Researcher: The target is a carrier domain-containing protein from Candidatus Woesebacteria.

Target sequence: MDSPDKLNIIKVKKILAEHLGIEPDDIELNDSLTEDLHMKPSDIVDFTVGLSSKGIETDKIDLTSIETLGDLLESLGYDIEY

Starting minibinder: SKEVERRAIRVIKKGIGLGNYAARQVRLIRESGESEEEKAEALVRTLKFFILGVKDVLEDADPVLRTQGLSVEDVLN

Predicted structure:
């Protein structure tokens, strides 16, 4: 069963992959944004600006509490199955 | 040059985005129903994140400044 959350997760992964210059399949939900994907705080903020430009609301995300892509997706309100 | 202009604008926009995020977080924390101690802890986490972000912006700014014979160290001193 494909849910709207599944499609949104794919969209977010694609946006992140474009931001990082890598393939979406190289990104895993449990990847640490800072340690596995090598994002600095400013890179993470830039990424959330990119999400907003694509219509994904990010105004209430607390980036200080987010370690992984999965954490970010949960903060956006998506149901995550690891 | 146009490349220097583009690079400078990109760095400035990173700073603006960082500031906008931090300001939004401060507002959300201050308007929350949390205790004063919990708010202080959240503000310190936000401050740490902001300071790390400023470091990133300065690191990005340095090579742009160097095209003009400056450095971040020169500007800060």
């Amino acid at each position: 069963m494909d849910s709207p959350d599944k499609l949104n997760i794919i969209k977010v992964k694609k946006i992140l992959a474009e931001h990082l210059g890598i393939e979406p399949d190289d990104i895993e939900l449990n990847d640490s944004l800072t340690e596995d994907l090598h994002m600095k705080p400013s890179d993470i903020v830039d990424f959330t600006v990119g999400l907003s430009s694509k219509g994904i609301e990010t105004d209430k995300i607390d980036l200080t509490s987010i370690e992984t892509l999965g954490d970010l997706l949960e903060s956006l309100g998506y149901d995550i199955e690891y | 040059s146009k490349e220097v202009e583009r690079r400078a604008i990109r760095v400035i926009k990173k700073g603006i985005g960082l500031g906008n995020y931090a300001a939004r977080q401060v507002r959300l924390i201050r308007e929350s129903g949390e205790s004063e101690e919990e708010k202080a802890e959240a503000l310190v986490r936000t401050l740490k994140f902001f300071i790390l972000g400023v470091k990133d912006v300065l690191e990005d700014a340095d090579p742009v400044l160097r095209t003009q014979g400056l450095s971040v160290e020169d500007v800060l001193n």

Modeller: Every structure and binding outcome here comes from prediction, not measurement.

Researcher: What does changing the binder's arginine 24 to valine do? From helix 1, the arginine lies against target Asp59 and hydrogen-bonds to its backbone.

Modeller: Predicted binding is weaker than for the starting design, our reference. The mutant cannot be placed reliably on the target, but valine's side chain cannot donate that hydrogen bond, which may explain the loss.

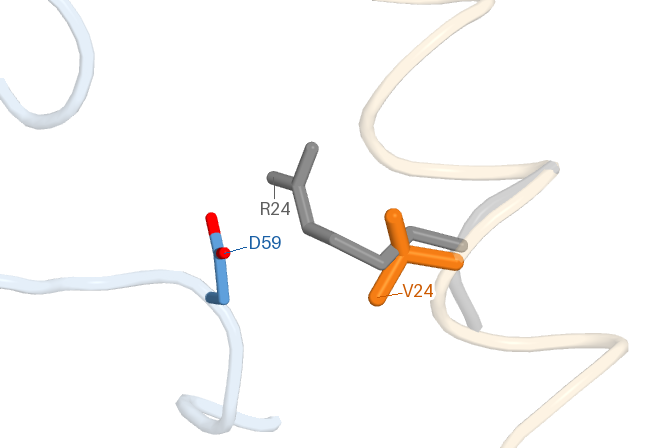
Arginine 24 to valine, with the old side chain gray, the new one orange and target Asp59 blue. Here and below, any dashes link polar atoms that lie close in one sampled model; some don't hold up in repeat predictions, and the text doesn't count them.

Researcher: On helix 2, Arg45 rests against target Thr64. What about arginine 45 to lysine?

Modeller: Predicted binding is about the same, so the reference stays. Lysine still meets Thr64, and probably substitutes because it is also long, flexible and positive.

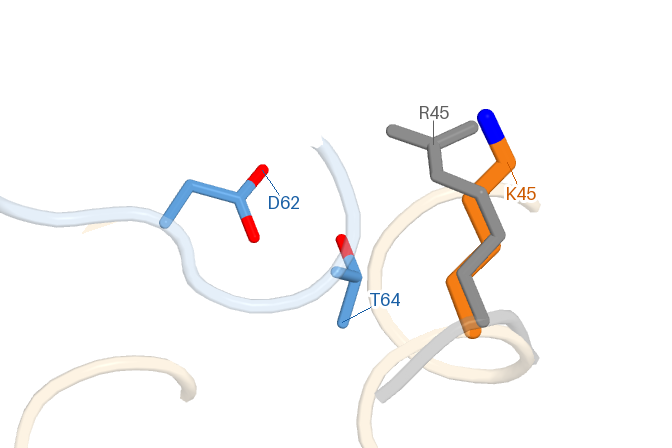
Arginine 45 to lysine, with target Asp62 and Thr64.

Researcher: And tyrosine 21 to lysine, in helix 1? The tyrosine contacts target Val45 and Leu63 and hydrogen-bonds to the Leu63 backbone.

Modeller: This mutant is expected to be a weaker binder. Its placement is uncertain, but a charged, flexible chain seems a poor replacement for a ring covering nonpolar side chains.

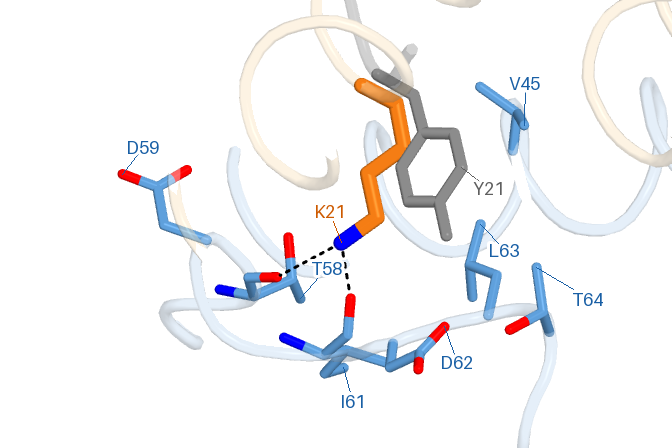
Tyrosine 21 to lysine, with target residues including Val45 and Leu63.

Researcher: Lys14, on the same helix, forms a salt bridge with target Asp43 and touches Asp46. How does lysine 14 to asparagine fare?

Modeller: Predicted binding weakens, and no dependable bound arrangement emerges. Asparagine is shorter and neutral, so it likely gives up the attraction to these aspartates.

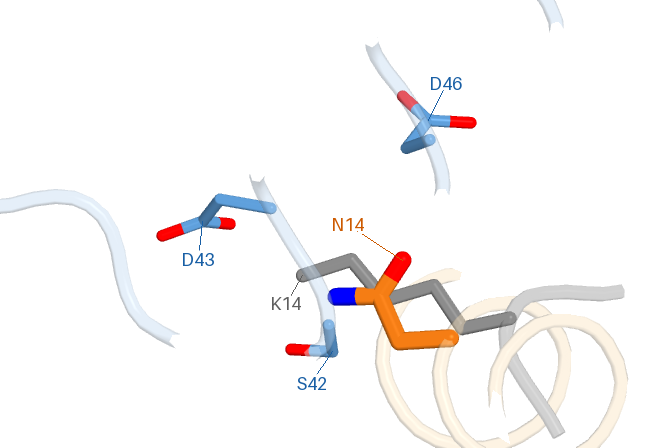
Lysine 14 to asparagine, with target Ser42, Asp43 and Asp46.

Researcher: Leu52 in helix 2 only grazes target Pro41. What happens with leucine 52 to arginine?

Modeller: The prediction is weaker binding. The new contacts are unclear, though a long, charged side chain may be hard to accommodate beside the nonpolar proline ring.

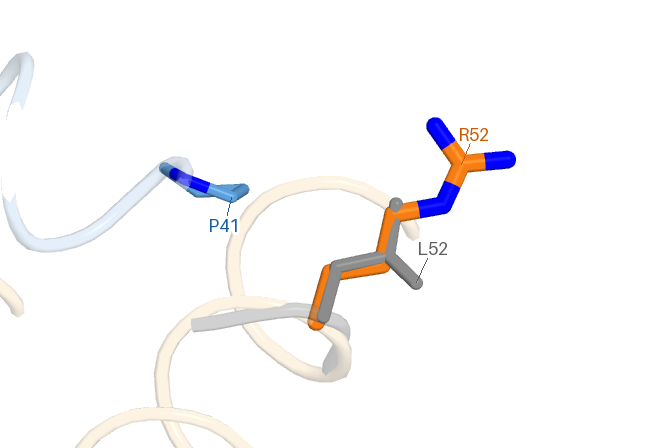
Leucine 52 to arginine, with target Pro41.

Researcher: What about phenylalanine 49 to asparagine? This helix 2 ring sits against target Pro41, Val45, Leu63 and Thr64.

Modeller: That mutant is expected to be a much weaker binder, and how it would sit is unresolved. A small polar amide presumably cannot cover this largely hydrophobic patch as the ring does.

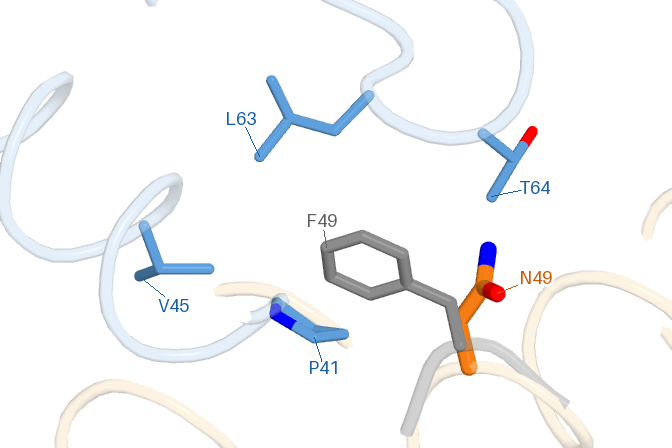
Phenylalanine 49 to asparagine, overlaid on the reference pose, with target Pro41, Val45, Leu63 and Thr64.

Researcher: Arg10 in helix 1 has no consistent contact with the target. What does arginine 10 to glutamine do?

Modeller: It leaves predicted binding essentially unchanged and is not kept. Glutamine finds no steady partner either, suggesting this position contributes little to the interface.

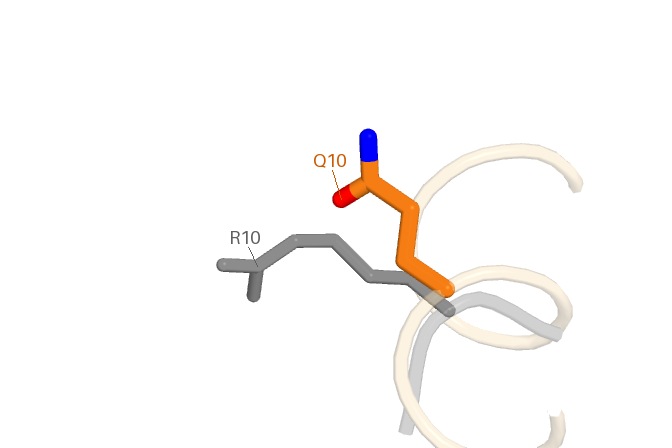
Arginine 10 to glutamine, with no target residue close enough to show.

Researcher: And aspartate 56 to leucine, in helix 2? The aspartate touches target Lys40 and Ser42, hydrogen-bonding to both the serine's backbone and its side chain.

Modeller: Predicted binding is far weaker, with no trustworthy picture of the complex. Leucine's side chain can make neither hydrogen bond, so the edit probably removes a polar anchor.

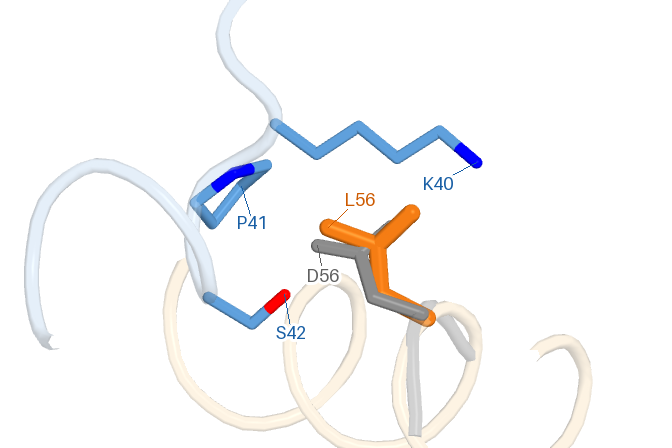
Aspartate 56 to leucine, overlaid on the reference pose, with target Lys40, Pro41 and Ser42.

Researcher: Back at the binder leucine that skims target Pro41, what about leucine 52 to alanine?

Modeller: This mutant is expected to bind about as well as the reference, which keeps its leucine. Alanine settles against Pro41. Arginine's penalty therefore seems to come from its added charge or length, more than from losing leucine.

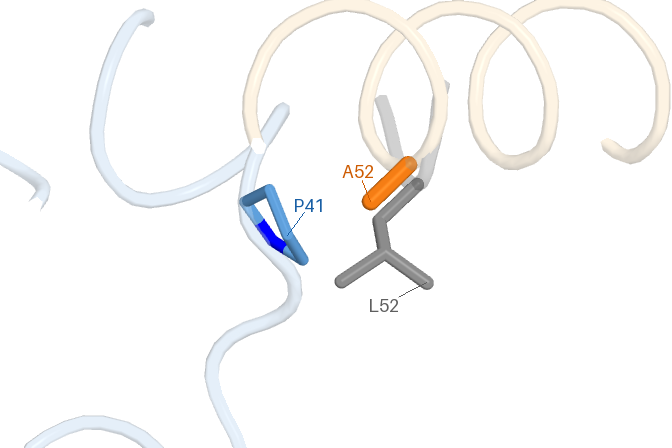
Leucine 52 to alanine, with target Pro41.

Researcher: Gln25 in helix 1 lies against target Asp62. How does glutamine 25 to lysine turn out?

Modeller: It is expected to give a far weaker binder, and its position on the target is uncertain. Lysine beside an aspartate looks attractive on paper, and the contacts do not explain this result.

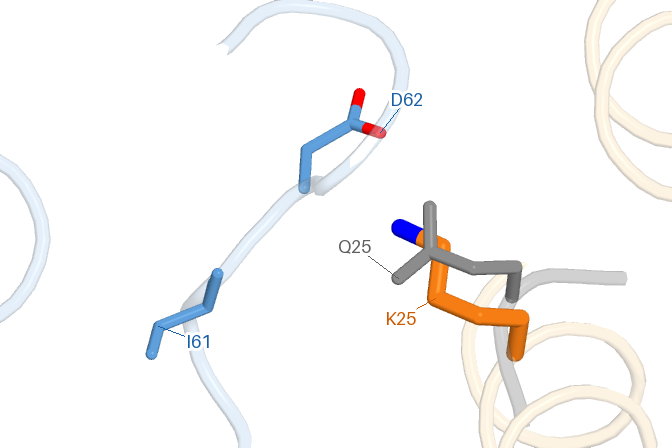
Glutamine 25 to lysine, with target Ile61 and Asp62.

Researcher: Further along that helix, Leu28 leans on target Lys60. What about leucine 28 to isoleucine?

Modeller: There is no real change in predicted binding, so leucine stays. Isoleucine just brushes target Asp59 instead, which suggests that the exact packing here is not critical.

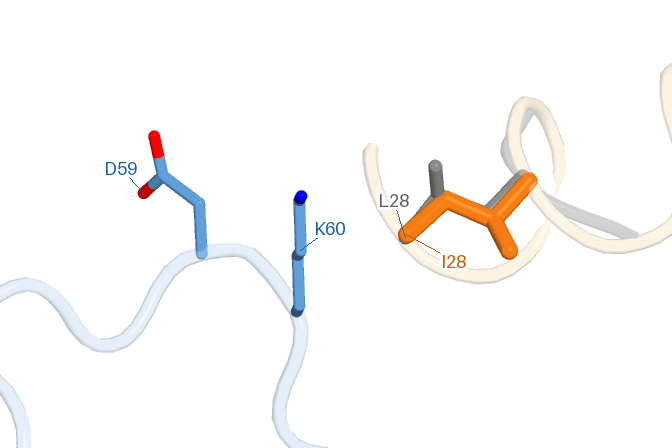
Leucine 28 to isoleucine, with target Asp59 and Lys60.

Researcher: The binder's Asp60, in helix 2, has no stable partner on the target. What does aspartate 60 to asparagine do?

Modeller: Predicted binding is stronger, and this mutant becomes the reference. Asparagine makes only glancing contact with target Ser42, which hardly explains the gain. Removing a negative charge may ease repulsion from the acidic target.

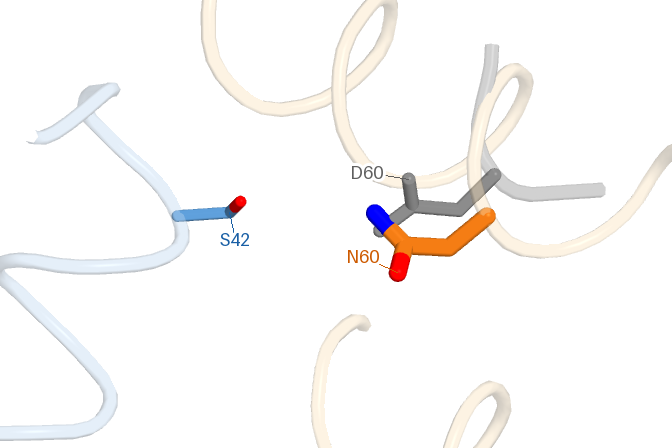
Aspartate 60 to asparagine, with target Ser42.

Researcher: With Asn60 in place, what about arginine 45 to tyrosine, where the binder meets target Thr64?

Modeller: Predicted binding is much weaker, so arginine stays. The new contacts cannot be assigned with confidence. Since lysine is tolerated, the site may need a positive charge, or more flexibility than a bulky ring offers.

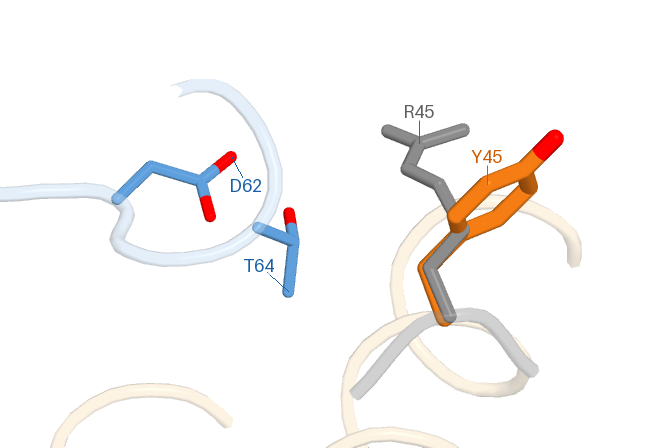
Arginine 45 to tyrosine, with target Asp62 and Thr64.

Researcher: Leu18 in helix 1 makes slight contact with target Val45. What follows from leucine 18 to methionine?

Modeller: The mutant is expected to be a stronger binder, and Met18 joins Asn60 in the reference. Methionine nestles against target Ser42 and Val45, probably because its unbranched chain can follow a surface that leucine scarcely reaches.

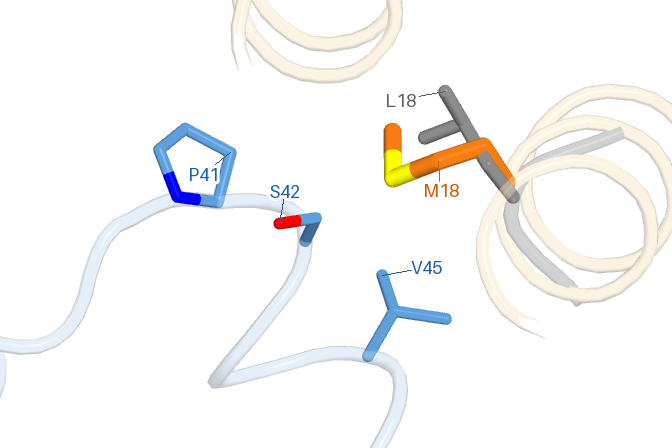
Leucine 18 to methionine, with target Pro41, Ser42 and Val45.

Researcher: In this reference, Lys14 forms salt bridges with both target Asp43 and Asp46 and rests against the latter. What about lysine 14 to arginine?

Modeller: Predicted binding holds level, and lysine is retained. Arginine makes the same contacts. Together with the loss for asparagine, this suggests that what matters is a positive charge on a long side chain.

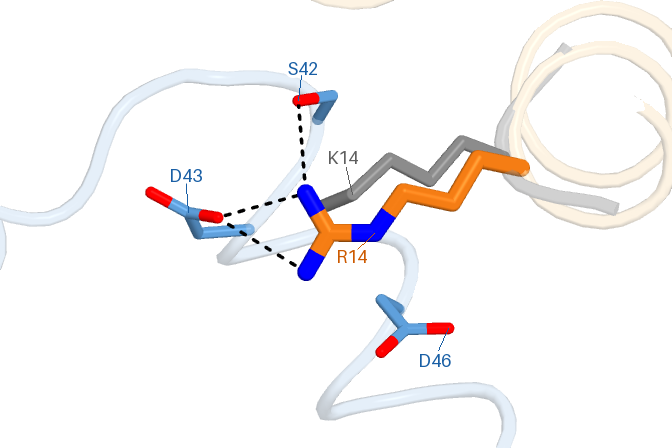
Lysine 14 to arginine, with target Ser42, Asp43 and Asp46.

Researcher: And glycine 17 to asparagine? The glycine, in helix 1, only just reaches target Val45.

Modeller: Binding is predicted to be stronger, so the edit is carried forward. Asn17 hydrogen-bonds to target Asp46 and lies against target Val49. The gain plausibly comes from adding contacts where glycine has no side chain to offer.

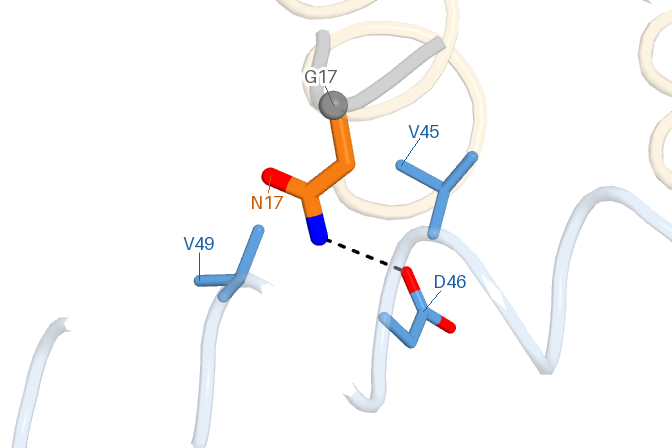
Glycine 17 to asparagine, with target Val45, Asp46 and Val49.

Researcher: Which design is best overall?

Modeller: The one combining aspartate 60 to asparagine, leucine 18 to methionine and glycine 17 to asparagine. It is expected to be a far stronger binder than the starting design, and its interface is modelled with confidence.

Final sequence: SKEVERRAIRVIKKGINMGNYAARQVRLIRESGESEEEKAEALVRTLKFFILGVKDVLENADPVLRTQGLSVEDVLN

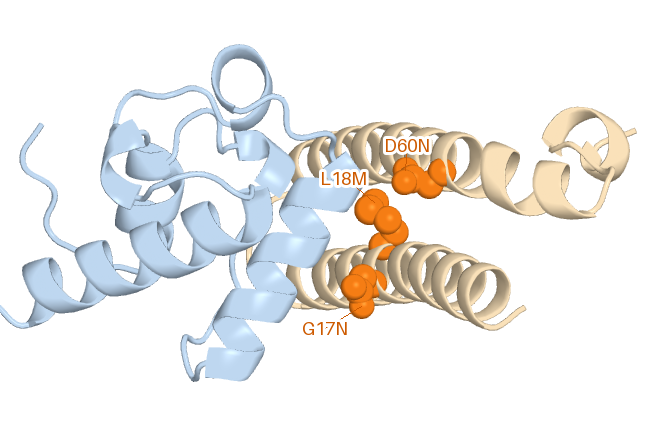
The final complex, with the target pale blue, the binder pale orange and the side chains that differ from the start as orange spheres.

Researcher: So what does this target want from a binder?

Modeller: The predictions favor a hydrophobic centre with specific polar contacts around it. The binder's aromatic Tyr21 and Phe49 cover target Val45 and Leu63, and flexible Met18 extends that packing. Around them, the binder does best with aspartate at 56 to hydrogen-bond to target Ser42, lysine or arginine at 14 for target Asp43 and Asp46, and asparagine at 17 to reach target Asp46 and Val49.

They also favor binder Arg24 beside target Asp59, although its backbone hydrogen bond does not appear in the final model, along with arginine or lysine at binder position 45 and neutral asparagine at 60. Binder Gln25 is worth keeping over lysine, even though it is not among the final design's main contacts. The binder tolerates glutamine at 10, isoleucine at 28 and alanine at 52.

The predictions argue against trading the central rings for polar or charged chains, shortening and neutralising binder positions 14 or 24, or putting leucine at 56, tyrosine at 45 or arginine at 52. Acidic as the target is, they favor positive charge only at particular positions.